The target is a lipoprotein, or possibly one domain of it, with this sequence: MFKTSRGRSLALKAFLATALIGISGCASDIMKNYIGQPVESVVLDYGPPTTVVELGPGERAYQWRKISTNVVSGSSSGEVRHTKHGTEYEETETPGYVERQECFYTFYARSSGGRWFITNFRKPKLECE

The starting binder is a nanobody (VHH) with this sequence: QVQLVESGGGLVQAGGSLRLSCAASGSISNVLYEGWYRQAPGKQRELVATISSGGRTSYADSVKGRFTISRDNAKNTVYLQMNSLKPEDTAVYYCRHLLIEDDPLREYWGQGTQVTVSS

Backbone model:
Amino acid sequence: MFKTSRGRSLALKAFLATALIGISGCASDIMKNYIGQPVESVVLDYGPPTTVVELGPGERAYQWRKISTNVVSGSSSGEVRHTKHGTEYEETETPGYVERQECFYTFYARSSGGRWFITNFRKPKLECE
Amino acid sequence: QVQLVESGGGLVQAGGSLRLSCAASGSISNVLYEGWYRQAPGKQRELVATISSGGRTSYADSVKGRFTISRDNAKNTVYLQMNSLKPEDTAVYYCRHLLIEDDPLREYWGQGTQVTVSS
């Protein structure tokens, strides 16, 4: 139950990819706020859509593609060995890497008065919330 | 990948009827919309009819009452029944499937079938 009139750009930042999504600030909750608004409201917040597809007479889908990068830290682990001469330590390292996450945010709109108004949205993938 | 094959086009006299078929092959469980479009020589492609995954249909004003779109899920086939055909219905008719559950949005088109209505 969060009402916010701030810009919606925060939810689509490059570092938004997580597998375990909290219930607050989910992309779905933000997208719900656009229902009933003209498509231009989303454009002002997030720029032009990546894809616009006509569904039927007076019906469209508008889709935004967001690429984020997720830096997975390297790790190291140690193994302690007990020998007859004392304790020895051996270390193993796993290097880090960069993971790319591709997310899609889709709104449905209907035509009214020469303008397009959002009627619904598609819930994004969990890792994109 | 989805492949779409249209059939049922041909030459017909004004007032006649044709039934177009669009058979889909491949993985089609995620279809959001299916539809028919047409393109007459020298004109832009235009929407004719659509059917949603839930069965809701929509038609262009120029064909409303004459054309009927339907779907047979068992055969993975979409039909366009065209009645009371007019010379202005002459065009290449294309089947389109729109998939969205496998991001990104994907449009699949058939190669088209010619419909010619003689006066």
């Amino acid at each position: 139950m969060f009402k916010t009139s701030r810009g919606r750009s925060l939810a689509l930042k490059a570092f938004l990819a997580t597998a375990l999504i909290g219930i607050s600030g989910c992309a779905s909750d933000i997208m719900k706020n656009y229902i009933g608004q003209p498509v231009e409201s989303v454009v002002l917040d997030y720029g032009p859509p990546t894809t616009v597809v006509e569904l039927g007479p007076g019906e469209r889908a508008y889709q935004w593609r967001k690429i984020s990068t997720n830096v997975v830290s390297g790790s190291s682990s140690g193994e302690v060995r007990h020998t007859k001469h004392g304790t020895e330590y051996e270390e193993t390292e796993t290097p880090g890497y960069v993971e790319r996450q591709e997310c899609f945010y889709t709104f449905y709109a209907r035509s009214s008065g020469g303008r397009w108004f959002i009627t619904n949205f598609r819930k994004p993938k969990l890792e994109c919330e | 990948q989805v492949q779409l094959v249209e059939s049922g086009g041909g030459l017909v006299q004004a007032g006649g009827s044709l039934r177009l078929s669009c058979a889909a092959s491949g993985s089609i469980s995620n279809v959001l919309y299916e539809g028919w479009y047409r393109q007459a020589p020298g004109k832009q492609r235009e929407l004719v009819a659509t059917i949603s995954s839930g069965g809701r249909t929509s038609y262009a004003d120029s064909v409303k009452g004459r054309f009927t779109i339907s779907r047979d899920n068992a055969k993975n086939t979409v039909y366009l029944q065209m009645n009371s055909l007019k010379p202005e219905d002459t065009a290449v008719y294309y089947c389109r499937h729109l998939l969205i559950e496998d991001d990104p949005l994907r449009e699949y088109w058939g190669q088209g079938t010619q419909v010619t209505v003689s006066s």

The site consists of target strand residues V53, E54, L55, G56, E59, A61, Q63, F104, T106 and Y108, together with loop residues P57, R122, P124 and K125. Both chains are numbered sequentially, so nanobody positions follow no antibody numbering scheme. All structures here are predicted, and all changes in binding are calculated from them rather than measured. Each candidate is made from, and compared with, the best design so far, called the reference.

The first candidate carries Y59E in CDR2, where the tyrosine makes no lasting contact with the target. The mutation is predicted to be harmless but brings no gain, so the starting design remains the reference. The new glutamate only grazes target P57, probably too lightly to matter.

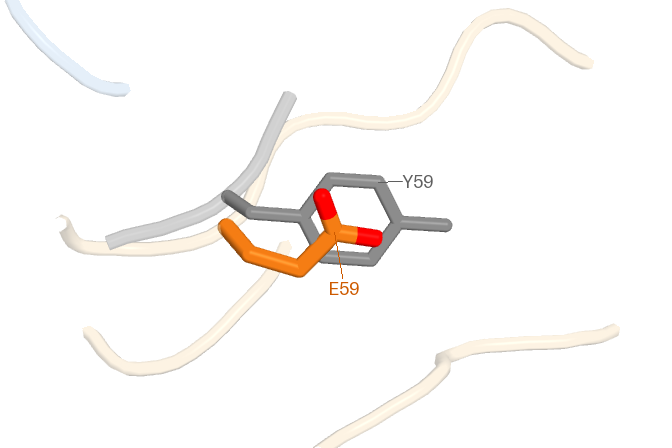
Binder mutation Y59E, with the old side chain in gray and the new one in orange; target residues, blue in close-ups, are too distant to be drawn here. Here and below, any dashes link polar atoms that lie close in one sampled model; the discussion ignores those that don't recur across predictions.

D103W replaces a CDR3 aspartate that rests against target F104. This candidate comes out behind in the prediction and is dropped. The tryptophan cannot be placed reliably, so its contacts are unknown. Pairing it with a phenylalanine looks attractive on paper, but the loop may lack room for so large a ring.

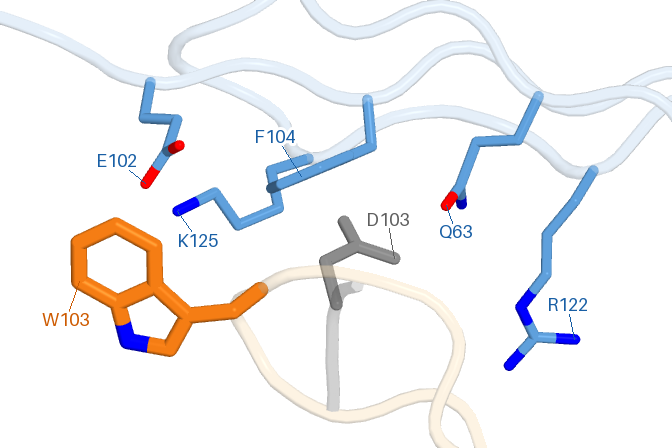
Binder mutation D103W, with target Q63, E102, F104, R122 and K125.

Also in CDR3, L105 packs against target V53 and Q63, and its backbone forms a hydrogen bond with Q63. The mutation L105S is strongly disfavored by the calculation and is discarded. No dependable pose emerges for the serine. It has the same backbone groups as leucine, so the likelier cause is the loss of nonpolar bulk against the target strands.

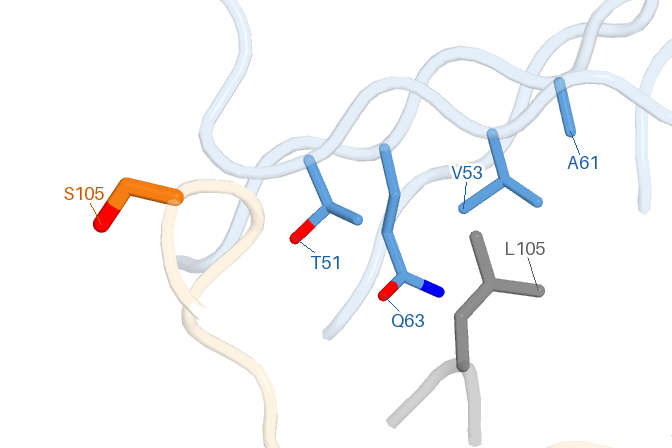
Binder mutation L105S, laid onto the reference pose, with target T51, V53, A61 and Q63.

In CDR1, Y33K replaces a tyrosine that lies against target L55 and hydrogen-bonds to target E59. Predicted affinity is about the same, and the tyrosine stays. The lysine keeps the L55 contact and forms a salt bridge with E59. The new charge pair may simply repay what is lost with the ring and its hydrogen bond.

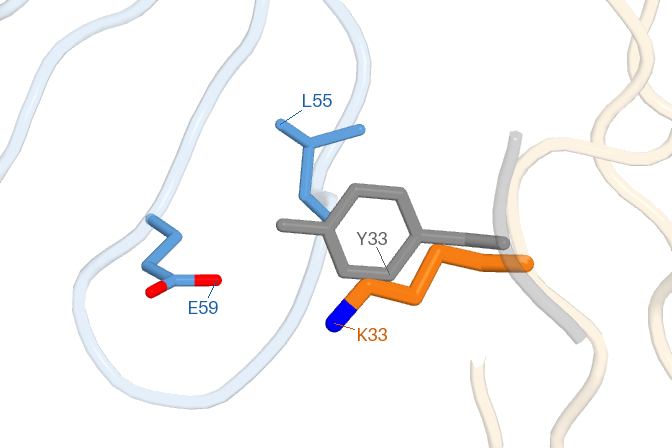
Binder mutation Y33K beside target L55 and E59.

Y59F removes the hydroxyl from the CDR2 tyrosine that has no steady partner on the target. The candidate comes out level with the reference and is not adopted. The phenylalanine just brushes target P57, and the hydroxyl appears to contribute little.

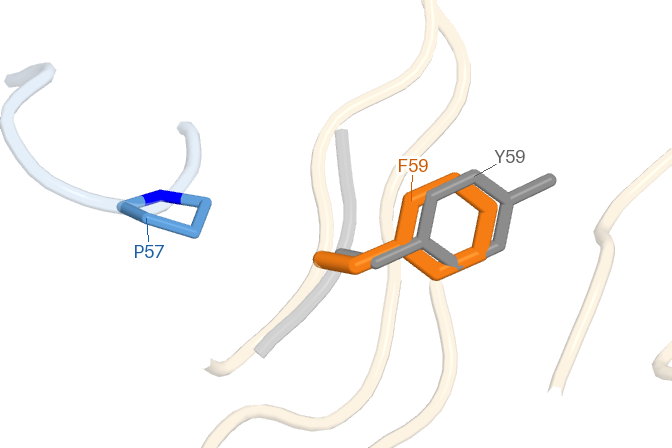
Binder mutation Y59F near target P57.

The CDR3 residue E107 makes only glancing contact with target V53, and E107W puts a large aromatic group in its place. The mutation is expected to reduce affinity, so the glutamate is retained. The tryptophan's placement is uncertain, which leaves no contacts to explain the loss.

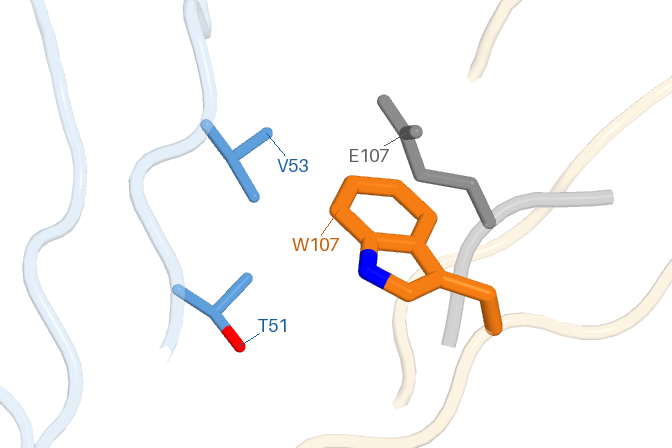
Binder mutation E107W, with target T51 and V53.

Y59S puts a small polar residue in place of binder Y59, which is largely clear of the target. The calculation has no real preference, and the reference is unchanged. The serine barely reaches target P57. Elsewhere a salt bridge appears between binder D103 and target K125, without evident benefit. Since glutamate, phenylalanine and serine all do about as well as tyrosine, binder position 59 seems to lie outside the working interface.

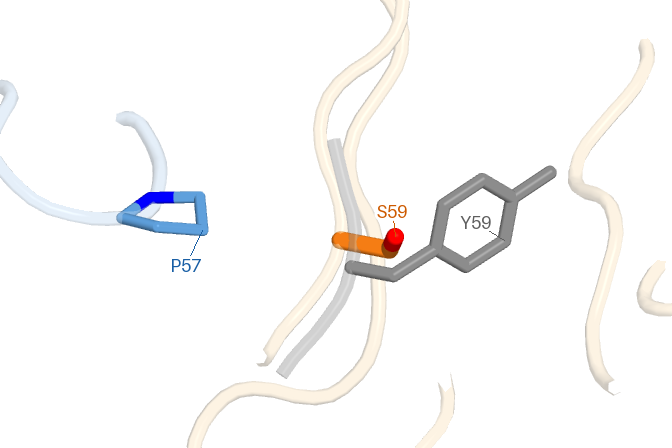
Binder mutation Y59S near target P57.

L105Q exchanges the leucine that contacts target V53 and Q63 for a polar residue of similar size. This candidate falls far behind in the prediction and is set aside. The glutamine has no trustworthy pose. Taken with the serine result, this suggests that size alone is insufficient and that the position needs hydrophobic character.

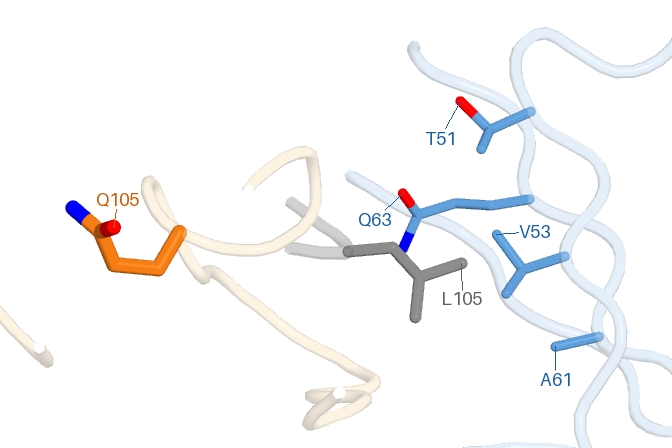
Binder mutation L105Q, laid onto the reference pose, with target T51, V53, A61 and Q63.

At the base of CDR3, R96 donates a hydrogen bond to the backbone of target E54. Replacing it through R96Y is predicted to be harmful, and the arginine stays. The model does not settle on a position for the tyrosine. A plausible reading is that a rigid ring cannot present a donor where the long, flexible arginine does.

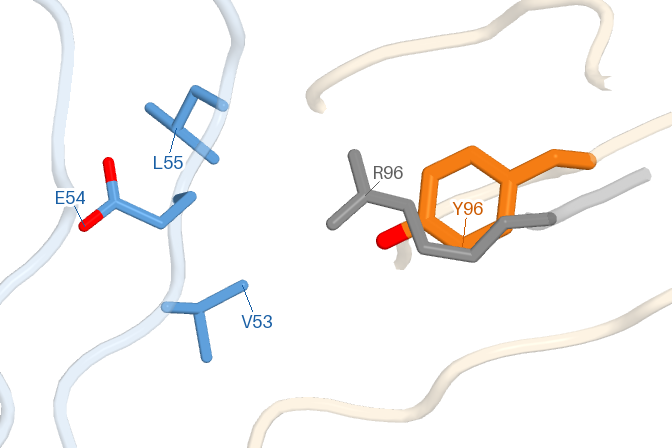
Binder mutation R96Y, with target V53, E54 and L55.

L98W enlarges a CDR3 leucine that sits against target V53. The calculation disfavors the mutation, and it is not kept. The new contacts cannot be read with confidence, but tryptophan may be too bulky for a space that leucine already fills.

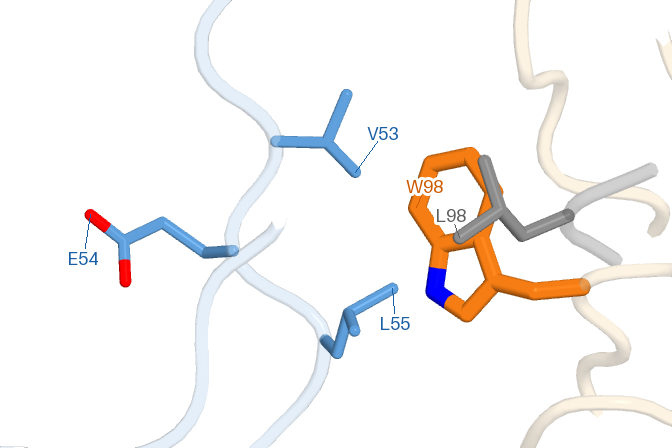
Binder mutation L98W, with target V53, E54 and L55.

L105Y places an aromatic ring where the binder's leucine meets target V53 and Q63. It is expected to reduce affinity, though less severely than serine or glutamine, and the leucine remains. The pose is again uncertain. Tyrosine perhaps restores some of the nonpolar surface that those residues lack, while fitting less well than the branched leucine.

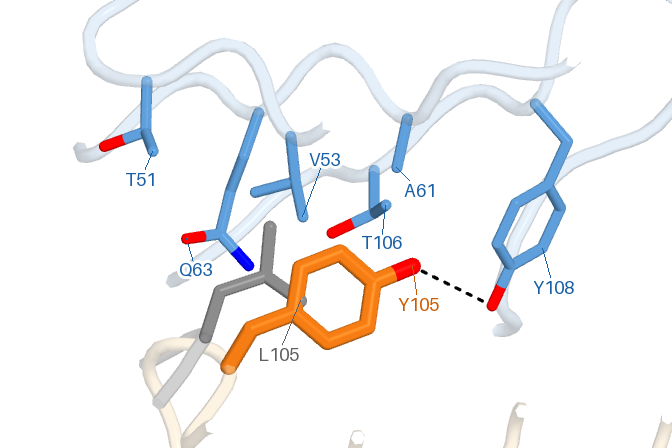
Binder mutation L105Y, with target T51, V53, A61, Q63, T106 and Y108.

The neighboring binder residue, P104, lies against target F104. With P104V, the candidate comes out ahead in the prediction and becomes the reference. The valine touches the same phenylalanine, so the contacts alone do not explain the gain. Its branched side chain may fit the ring better, or removing proline's backbone constraint may let CDR3 settle more comfortably.

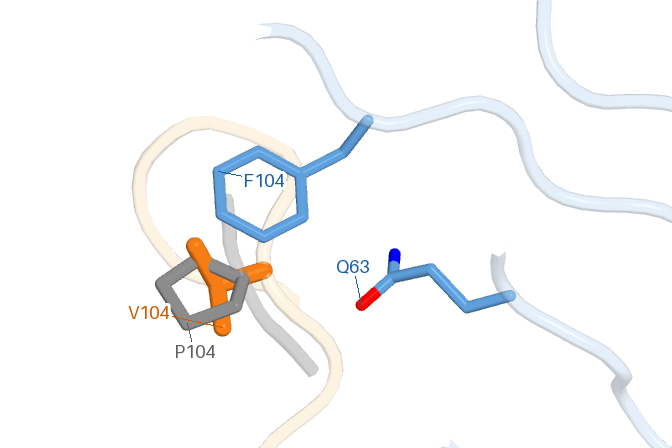
Binder mutation P104V, with target Q63 and F104.

On this background, R56S removes a CDR2 arginine that forms a salt bridge with target E59 but also lies near the positive charge of target R110. The mutation is predicted to be harmless, with no advantage, and is not carried forward. The serine makes no stable contact with the target. Losing an attraction and a repulsion together may leave the balance unchanged.

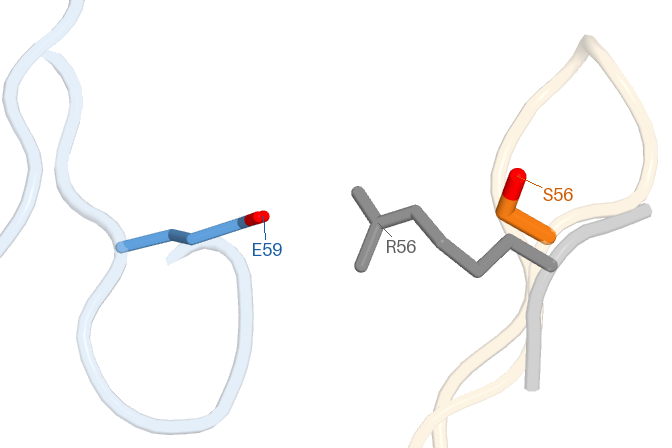
Binder mutation R56S, with target E59.

Y33R introduces arginine in place of the CDR1 tyrosine that touches target L55 and hydrogen-bonds to target E59. The calculation strongly favors it, and the reference now carries both P104V and Y33R. The arginine lies along L55 and forms a salt bridge with E59. Meanwhile, binder R96 loses a hydrogen bond to the backbone of target L55, and binder L98 loses its packing against that residue.

Lysine makes the same kinds of contact at position 33 without a predicted gain, so positive charge alone is an inadequate explanation. Arginine's longer reach and flat guanidinium group, which can engage both oxygens of a carboxylate, may suit the geometry better. The comparison is imperfect, however, because the lysine candidate lacks P104V.

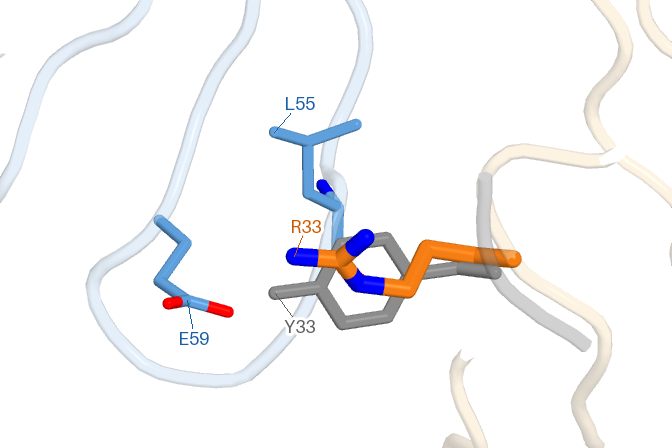
Binder mutation Y33R beside target L55 and E59.

In CDR3, I100F replaces an isoleucine that leans on target R122. The mutation is expected to enhance affinity and joins the other two in the reference. The phenylalanine keeps the R122 contact and also reaches target T106, suggesting that the broader ring covers this patch more fully. Other contacts shift as well and may contribute: binder L32 now meets target L55 and Y108, binder L105 gains packing against target V53 while losing it against Q63, and binder E107 loses contact with V53.

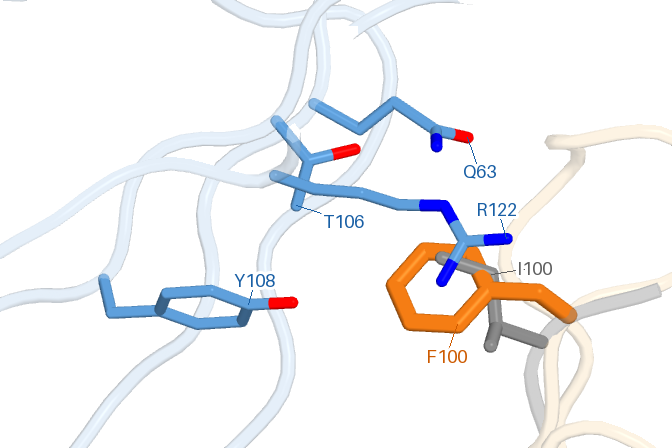
Binder mutation I100F, with target Q63, T106, Y108 and R122.

S58F enlarges a CDR2 serine that rests on target P57. The prediction puts this candidate about even with the reference, which keeps its serine. The phenylalanine also lies against P57, while binder framework residue L47 loses contact with target G56. Any benefit from the ring may be offset by that loss.

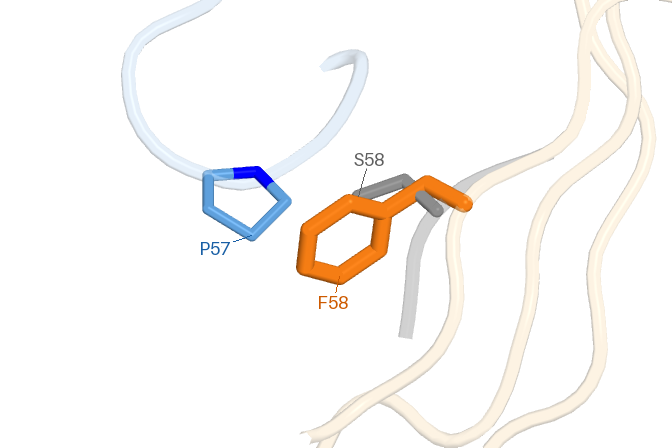
Binder mutation S58F beside target P57.

V31I adds a carbon to a CDR1 valine that has no consistent contact with the target. Affinity is expected to stay much the same, and the mutation is left out. The isoleucine finds no steady partner either, so its extra nonpolar surface presumably goes unused.

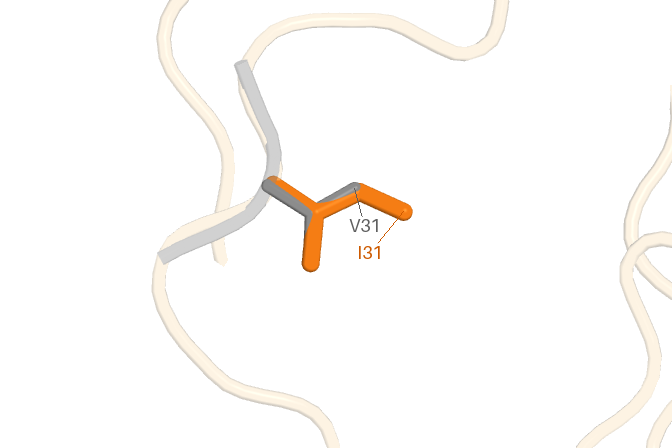
Binder mutation V31I, with no target residue close enough to be drawn.

S53G removes the side chain of a CDR2 serine that makes no regular contact with the target. The calculation is indifferent, and the reference stands. Glycine likewise stays out of the interface, and the loop appears to tolerate the added flexibility.

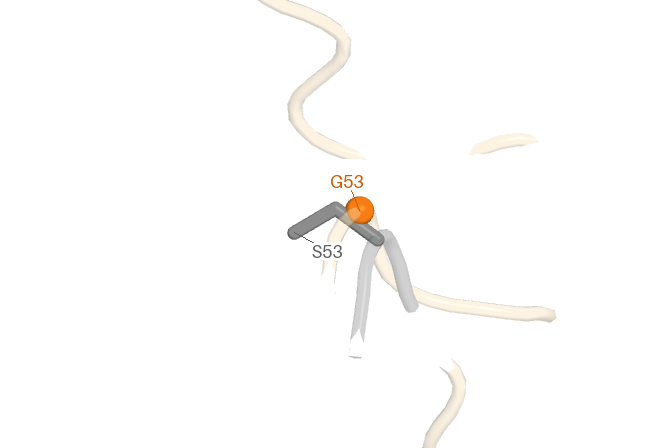
Binder mutation S53G, with no target residue near enough to appear.

The best design overall combines Y33R, I100F and P104V, and it comes out far ahead of the starting nanobody in the prediction. Its sequence is: QVQLVESGGGLVQAGGSLRLSCAASGSISNVLREGWYRQAPGKQRELVATISSGGRTSYADSVKGRFTISRDNAKNTVYLQMNSLKPEDTAVYYCRHLLFEDDVLREYWGQGTQVTVSS

Its interface is modelled with confidence. In CDR1, L32 packs against target L55 and Y108, while R33 touches target L55 and pairs with target E59. Binder L47 covers target G56 and P57, and binder S58 also meets P57. In CDR3, R96 hydrogen-bonds to the backbone of target E54, L98 lies against target V53 and L55, F100 against target T106 and R122, V104 against target F104, and L105 against target V53. The backbones of binder D103 and L105 hydrogen-bond to target Q63. D103 also forms a salt bridge with target R122 and a hydrogen bond to the backbone of target K125.

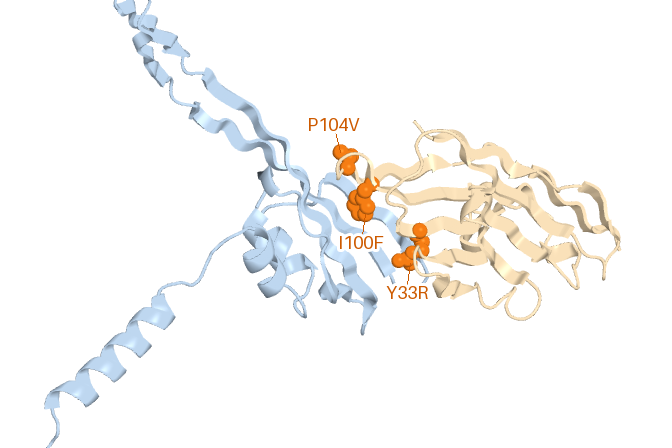
The final complex, with the target in pale blue, the binder in pale orange and the side chains that differ from the start as orange spheres.

For this target, the predictions favor an interface carried by CDR3 and CDR1, with well-fitted hydrophobic side chains beside a few polar anchors. They favor leucines at binder positions 98 and 105 over target V53, valine rather than proline at 104 against target F104, and phenylalanine at 100 across target T106 and R122. The preferred polar residues are arginine at 33, facing target E59, arginine at 96, reaching the target backbone, and aspartate rather than tryptophan at 103. The substitutions examined at binder positions 31, 53, 56, 58 and 59 make little predicted difference. What the predictions disfavor most is a polar side chain such as serine or glutamine at 105, followed by tyrosine at 96 or 105 and tryptophan at 98, 103 or 107.